The target was an acetyltransferase from the Terrabacteria group.

Target sequence: MTNRFPAMNFEIITERLYLSMWEESDASWYRELVGERGVAKPTLETALKNVISLRERALESGISLLTIRRKDEGDIIGYCGLIIGRSTIEEPEIAYELFQRVHGNGYATEAASAIIEAAVATGRRRLWATVGSWNIASFRVLEKIGFIRHHSTWKENGEEVVWNMRDL

Starting minibinder sequence: SSSDLLNMINERYPFSEEGQEIFEQLEKLPDDLKEEVLELFEKAQESDKKEQKKLAKEFVEKHKDELTDKQKMMIKEFATELAPK

Folding the sequences together gives this model.
């Protein structure tokens, strides 16, 4: 695989958080996080396949989602990182999802800020975030980390997808 | 195979709500139809946006009696998201 960028840092420490690469043991809590979306939890087998697939894709692309663990409490609270998403490997998307129990404490902003710094360190000049127009909470975090609305596209079902952009 | 489908989805949408929904809907298909969907997506990866839309539309029409409305929409959307960089 040919990649114009060095791999992002997969181990990041912030004020309150450890961000690190997924391990197979993470499949269990990932199932619980999916459950908070209001859909059926994947089986453990499917969740394990997803973790393995993510690690393989990260080795190929040099970008990944990272697990988020709180330093003091020691618990996993979700994930944050870079994905291709609807964009490109050159200008990837930032993505994050946290357990509801930790919402409202600035953790998403803290983790996302660290991921932005990791993207800068790879030499990238722009990040995107595509969010369904219904997702008000995601827009609030994006604003705090310096993303601005750029344009919209529409899904086949008519749902508006807002493309948010940040120059680095 | 199911692993091939998962890897293709996770190239773009690891762990995301969108990626999981795509996988769950397409995993329900009979094995023969899943293989045809994979062939569509492989062809779409080599195609521009216009051709992707055409390929997806023709595929959905060919299999209209075998696909739910949700599956039809997801196939069309994901095929057009596979554009080369």

Every structure here was predicted and every binding outcome inferred from those predictions; nothing was measured.

## Mutant 1: E18W, E77K

Logged E18W and E77K in the binder. Predicted affinity for the target: much worse.

In the starting design, binder Glu18 in helix 2 formed a salt bridge with target Arg86, and Glu77 in helix 5 lay against target Lys155 and Glu156. The mutant docked differently, with both new residues against Arg86 and hydrogen-bonded to the nearby target backbone. Replacing two acids near basic target residues plausibly undermined the original pose. The starting design remained the baseline.

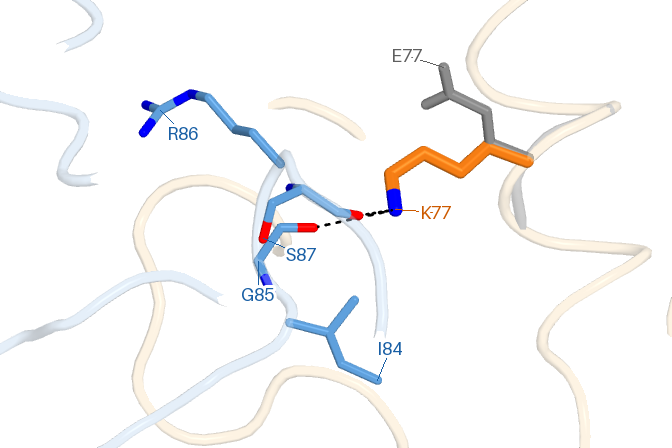
E77K near target Gly85, Arg86 and Ser87, with the old binder laid onto the new pose (old side chain gray, new one orange, target residues blue). Each close-up shows one of several predicted models, with close polar atoms joined by dashes; the text goes by what most predictions agree on, which may be fewer bonds.

## Mutant 2: P14L, Q20I

Placed in the baseline, P14L and Q20I seemed unfavorable to predicted binding.

Pro14, in the binder loop after helix 1, rested on target Leu65 and Ile83; leucine kept both and reached Leu54. In helix 2, Ile20 met target Tyr30 and Val34, which glutamine had only grazed. These added nonpolar contacts did not explain the decline, though the loop may have needed proline's rigidity. Neither substitution was kept.

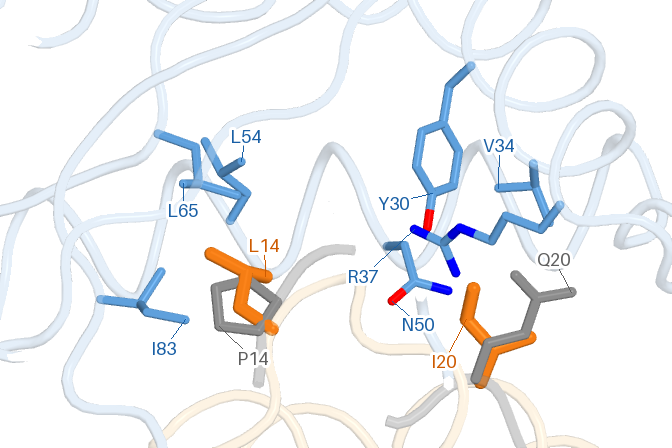
P14L and Q20I with target Tyr30, Val34, Leu54, Leu65 and Ile83.

## Mutant 3: L6H, E11K

Two changes were made to the binder: L6H and E11K. The computed outcome for binding was a steep decline.

Both sat in helix 1, where Leu6 had leaned on target Lys49 and Asn50 and Glu11 had skimmed target Arg57 and Ile84. The mutant could not be placed reliably. A lysine near Arg57 could have been repelled, and histidine may have packed less well than leucine. The pair was dropped.

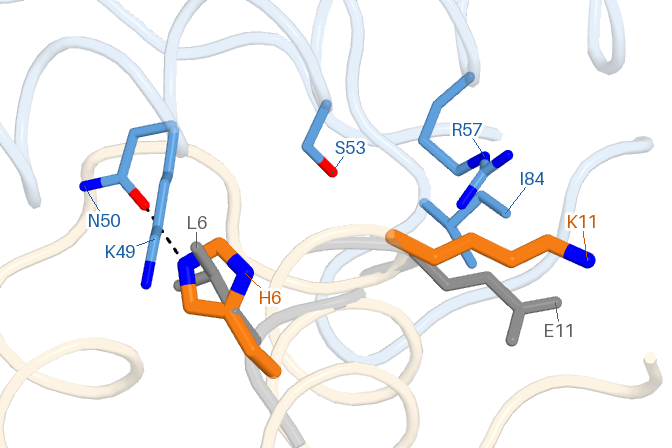
L6H and E11K with target Lys49, Asn50, Arg57 and Ile84.

## Mutant 4: Y13F, F15Q

Logged Y13F and F15Q. Predicted affinity for the target: improved.

In the binder loop, Phe13 covered target Gly85 and Arg86 as tyrosine had, suggesting that the hydroxyl was dispensable. Gln15 stayed among target Trp22, Tyr30, Asn50, Leu54 and Leu65, and its backbone still hydrogen-bonded to Tyr30 and Arg37, but it lost phenylalanine's contacts with Val51 and Tyr79. A slimmer, flexible side chain may have fitted this partly polar pocket more easily, although the gain could have come from either substitution. This mutant became the baseline.

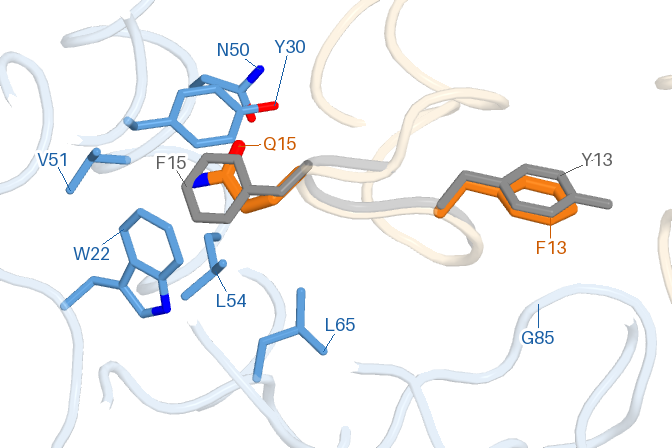
F15Q and Y13F with target Trp22, Tyr30, Leu54, Leu65 and Gly85.

## Mutant 5: N10G, Q15F

In the new baseline, N10G and Q15F appeared to work against modelled binding.

Binder Asn10 in helix 1 had hydrogen-bonded to target Asn50 and Ser53; glycine offered only a backbone bond to Arg57. Nearby, binder Leu6 and Asn7 lost their packing against target Ser53 and Arg57, respectively. Phe15 regained target Val51, but the missing amide at position 10 and glycine's tendency to loosen helices may have mattered more. The baseline stood.

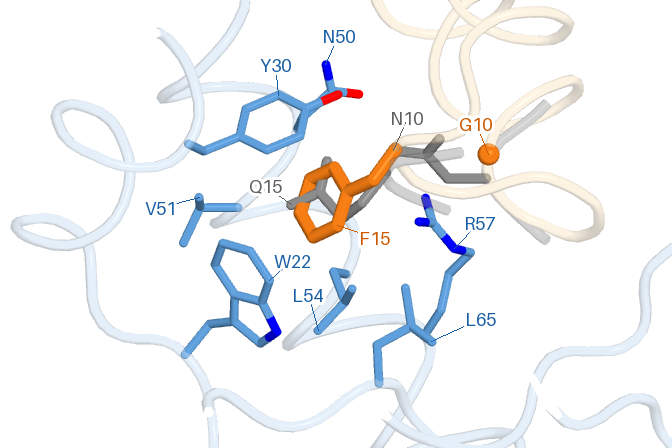
Q15F and N10G with target Trp22, Tyr30, Asn50, Val51 and Arg57.

## Mutant 6: M73D, E77R

The binder received M73D and E77R. The predicted result was a decline in binding.

In helix 5, Met73 had touched target Asn157, whereas the shorter Asp73 only brushed Glu156. Arg77 traded glutamate's packing against target Lys155 and Glu156 for a positive charge close to Lys155. Each new side chain thus neared a like charge, a plausible source of the loss. Both were discarded.

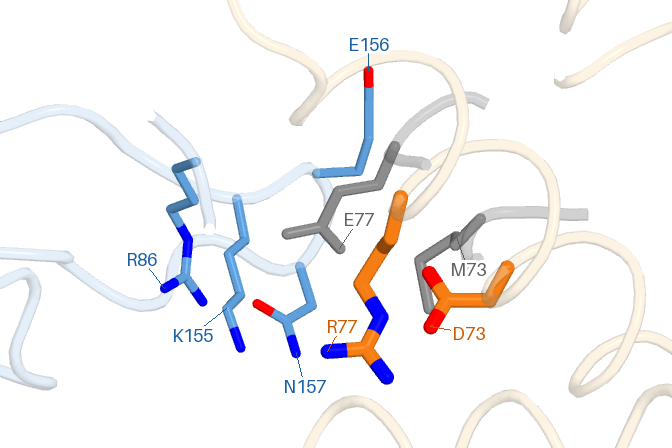
E77R and M73D with target Arg86, Lys155, Glu156 and Asn157.

## Mutant 7: R12F, E17D

Logged R12F and E17D. Expected affinity for the target: sharply reduced.

Binder Arg12, at the end of helix 1, had lain along target Ile84 and Gly85, pairing backbone to backbone with Gly85 and also hydrogen-bonding to the main chain of Gly85 and Ser87. A phenyl ring could not supply arginine's side-chain bonds. Binder Glu17, which had rested on target Arg37, was shortened as well. No dependable pose emerged to separate these effects, and the mutant was set aside.

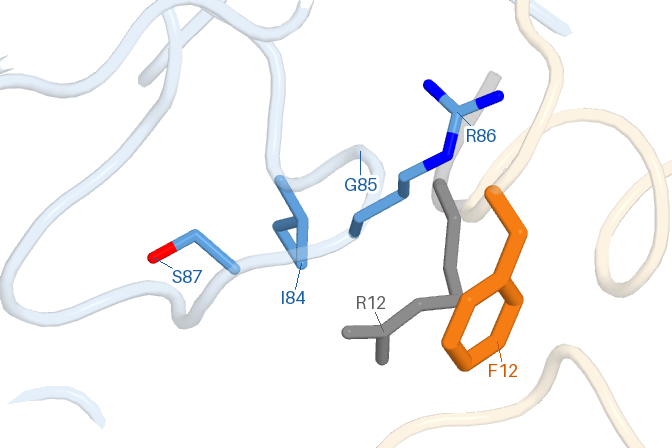
R12F with target Ile84, Gly85, Arg86 and Ser87.

## Mutant 8: E18I, E77W

Introduced into the baseline, E18I and E77W looked strongly unfavorable to predicted binding.

Isoleucine could not keep the salt bridge from binder Glu18 to target Arg86, and tryptophan put a bulky ring where Glu77 had met target Lys155 and Glu156. The binder's placement became uncertain. As in mutant 1, losing the bridge was a likely contributor, but position 77 had again changed with it. Neither substitution went forward.

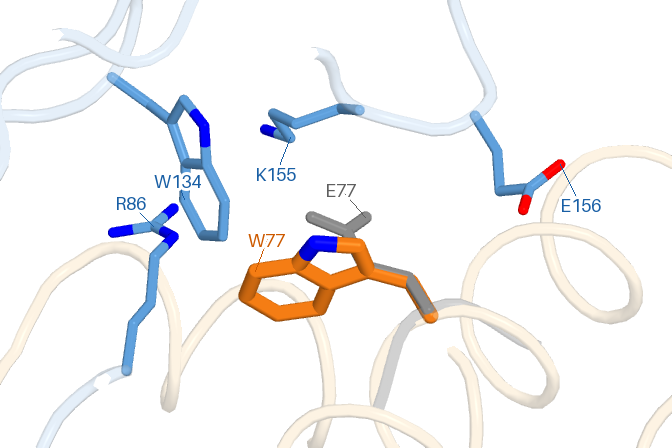
E77W near target Arg86, Trp134, Lys155 and Glu156, with the mutant laid onto the earlier design's pose.

## Mutant 9: N7W, P14I

The substitutions N7W and P14I were made. The modelled outcome was a large fall in binding.

Binder Asn7 had hydrogen-bonded to target Ser53 and Arg57, while Pro14 sat on the nonpolar patch of target Leu54, Leu65 and Ile83. The mutant yielded no convincing complex. Tryptophan was probably a poor stand-in for a small amide, and a branched isoleucine could have reshaped the loop. The baseline was retained.

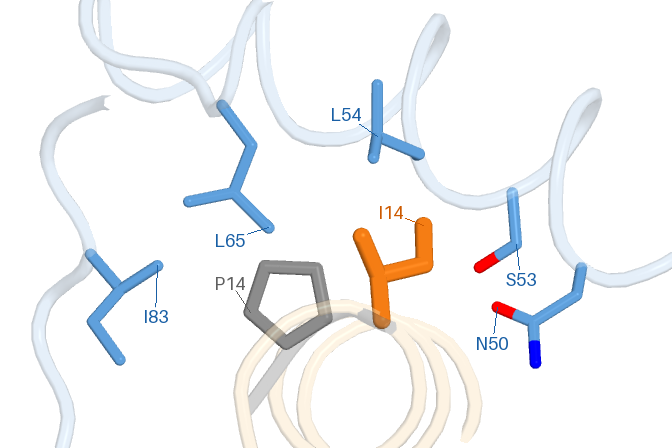
P14I near target Leu54, Leu65 and Ile83, with the mutant superimposed on the earlier design's pose.

## Mutant 10: S16E, E17D

Logged S16E and E17D. Computed affinity for the target: far lower.

Where the binder loop entered helix 2, Ser16 had lightly touched target Tyr30 and Arg37, and Glu17 had packed against Arg37. Despite an extra negative charge near that arginine, no trustworthy pose was found. Glutamate may have crowded position 16, or aspartate, also present in mutant 7, may have been too short at 17. The pair was rejected.

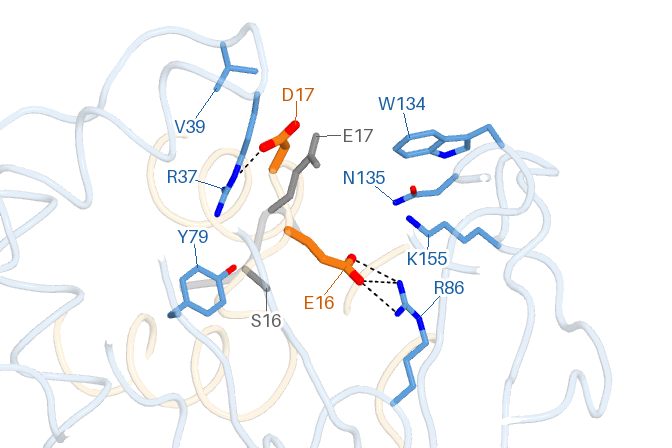
E17D and S16E with target Arg37, Tyr79, Arg86 and Trp134.

## Mutant 11: F13V, S16N

It seemed that F13V and S16N, placed in the baseline, greatly weakened predicted binding.

The ring of binder Phe13 had spanned target Gly85 and Arg86, a surface that valine was probably too short to cover. Asparagine also enlarged position 16, as glutamate had. With the mutant's pose unresolved, either explanation remained possible, and the baseline did not change.

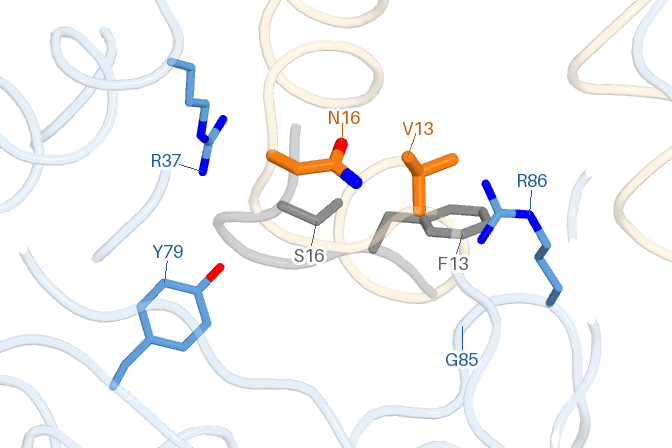
S16N and F13V with target Arg37, Tyr79, Gly85 and Arg86.

## Mutant 12: N7E, E77K

The binder was altered by N7E and E77K. The expected outcome for binding was a severe decline.

Binder Glu7 replaced asparagine's hydrogen bonds to target Ser53 and Arg57 with a salt bridge to Arg57, but also came close to the like-charged Glu56. Lys77 gave up target Lys155 and Glu156 and found no lasting partner. Binder Gln15 gained a hydrogen bond to target Tyr30, yet repulsion and the lost helix 5 contacts apparently outweighed the new bonds. Both substitutions were dropped.

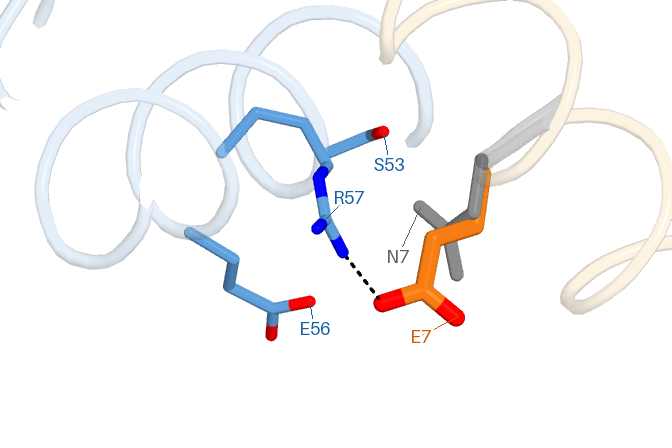
N7E with target Ser53, Glu56 and Arg57.

## Mutant 13: Q45K, E77Q

Logged Q45K and E77Q. Modelled affinity for the target: improved.

Binder Gln77 kept glutamate's packing against target Lys155 and Glu156 and made a hydrogen bond to the Glu156 backbone that the baseline lacked. A neutral amide of similar length plausibly suited a site bearing both charges. Binder Gln20 also gained a bond to the backbone of target Ala40. Position 45 in helix 3 made no stable target contact before or after, though an indirect contribution could not be excluded. Both substitutions entered the baseline.

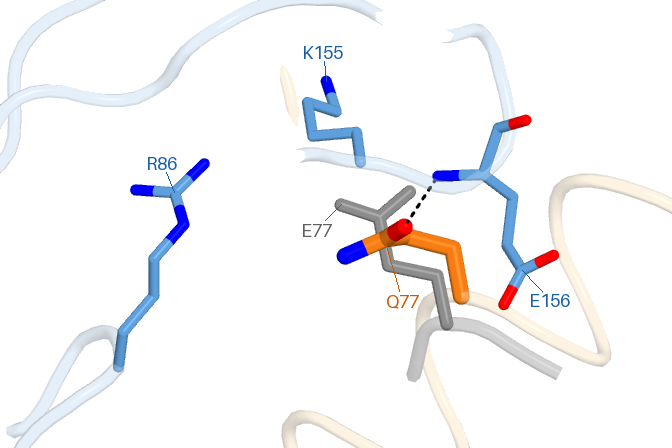
E77Q with target Arg86, Lys155 and Glu156.

## Mutant 14: N10H, E11I

Added to this baseline, N10H and E11I appeared unfavorable to computed binding.

Binder His10 preserved the hydrogen bonds to target Asn50 and Ser53 and spread onto Asn50 and Arg57, while Ile11 stayed as peripheral as glutamate had been. Binder Glu18 gained a salt bridge to target Lys155, but Asn7 lost its packing against target Arg57, and Gln20 its bond to target Ala40. These mixed changes gave no clear cause. The mutant was not kept.

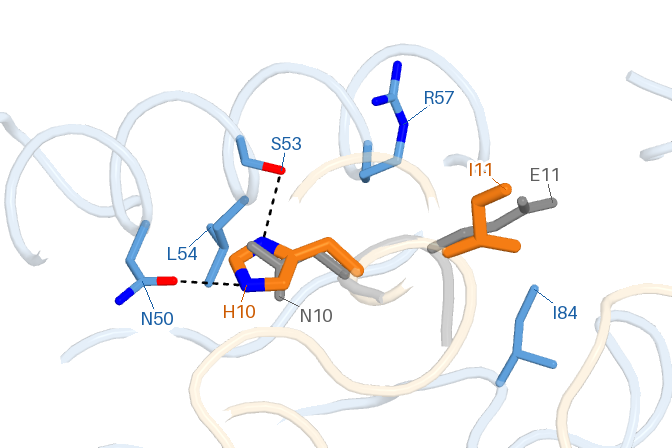
N10H and E11I with target Asn50, Ser53, Arg57 and Ile84.

## Mutant 15: E46K, T80S

Two substitutions were made in the binder: E46K and T80S. The predicted outcome for binding was an improvement.

Neither position 46 in helix 3 nor position 80 in helix 5 consistently touched the target, before or after. Elsewhere, binder Lys85 settled against target Thr88, while Gln20 let go of target Val34 and Ala40. The contacts did not account for the gain; a change in overall charge or helix positioning was possible. The pair was carried forward.

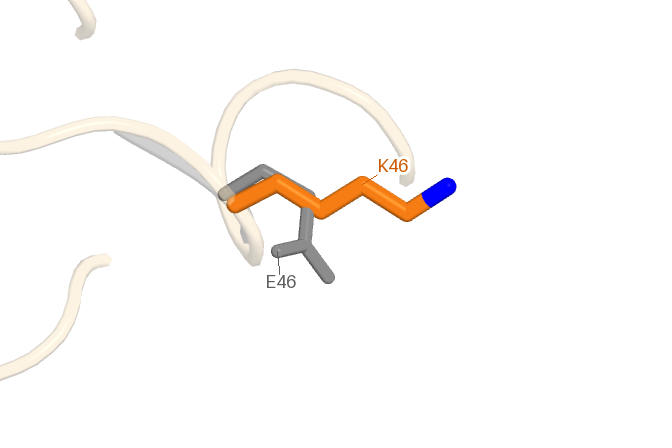
E46K, with no target residue close enough to be drawn.

## Mutant 16: L6Q, M73N

Logged L6Q and M73N. Predicted affinity for the target: worsened.

Binder Leu6 had rested on target Lys49, whereas Gln6 lay against Asn50. Binder Met73 had reached target Glu156 and Asn157, but Asn73 scarcely met Glu156. Although binder Asn10 gained a bond to the backbone of target Asn50, exchanging two hydrophobic side chains for amides probably cost useful packing. The baseline held.

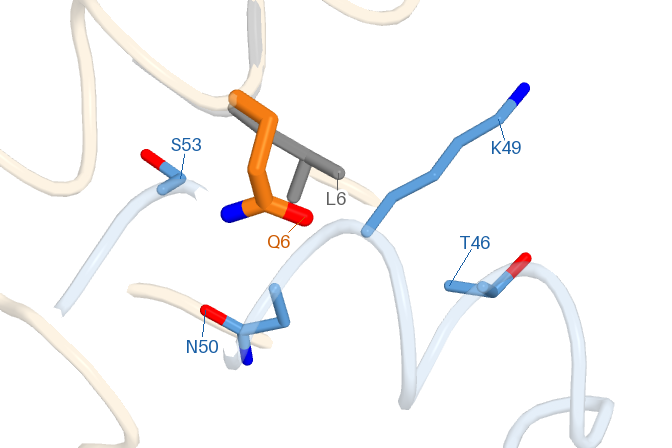
L6Q with target Thr46, Lys49, Asn50 and Ser53.

## Mutant 17: Q15F, Q77E

The reversions Q15F and Q77E, placed in the baseline, seemed detrimental to predicted binding.

Binder Phe15 added contacts with target Asn50, Val51 and Tyr79. Glu77 kept glutamine's packing and its hydrogen bond to the target backbone, but brought a negative charge close to target Glu156. That repulsion could explain the decline, as could a poorer fit of phenylalanine despite its wider reach. Neither reversion was adopted.

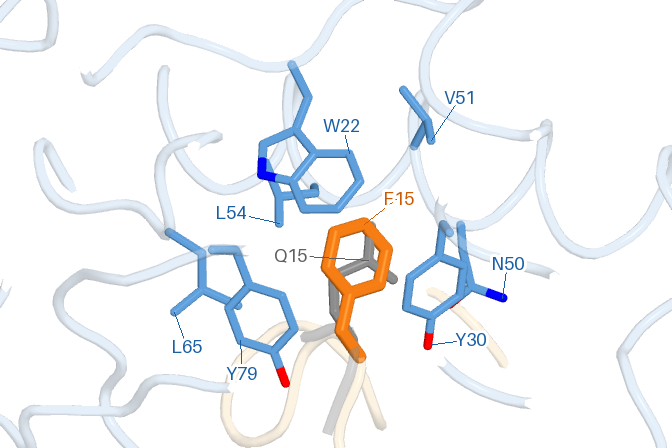
Q15F with target Trp22, Tyr30, Asn50, Val51 and Tyr79.

## What the predictions favored

The best design was mutant 15, which carried Y13F, F15Q, Q45K, E46K, E77Q and T80S. It was predicted to bind far better than the starting design, and its interface was modelled with confidence.

Final sequence: SSSDLLNMINERFPQSEEGQEIFEQLEKLPDDLKEEVLELFEKAKKSDKKEQKKLAKEFVEKHKDELTDKQKMMIKQFASELAPK

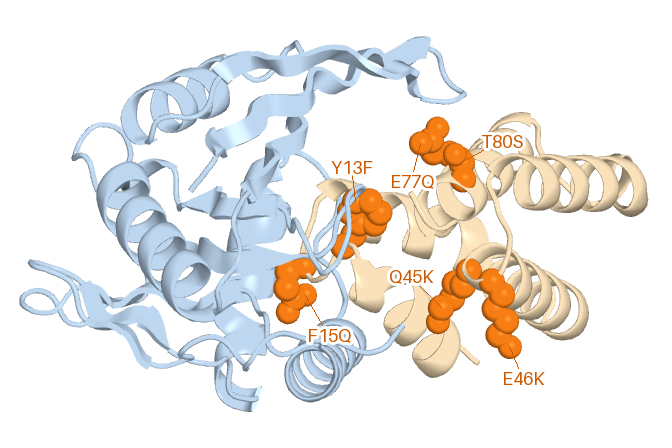
The final complex, with the target pale blue, the binder pale orange and the side chains that differ from the start as orange spheres.

Because substitutions always came in pairs, each positional preference was an inference. In binder helix 1, the predictions favored a hydrophobic Leu6 against target Lys49, small neutral amides at 7 and 10 bonding to target Asn50, Ser53 and Arg57, and Arg12 holding the target backbone at Gly85 and Ser87.

In the binder loop, they favored an aromatic ring at 13 over target Gly85 and Arg86, proline at 14 on the nonpolar patch, and a small serine at 16. Designs with glutamine at 15, beside target Trp22 and Tyr30, beat those with phenylalanine in every direct comparison. Binder Glu17 lay against target Arg37, while Glu18 and the never-varied Glu81 formed salt bridges with target Arg86. In helix 5, the preference was for a long, nonpolar Met73 and a neutral Gln77 along target Lys155 to Asn157.

The predictions argued against basic or bulky residues at binder position 77, short polar ones at 73, aspartate at 17, and removal of Arg12, Pro14 or Glu18. Extra hydrophobic contact was no guarantee of a gain: the favored designs preserved their hydrogen bonds and salt bridges while keeping like charges apart.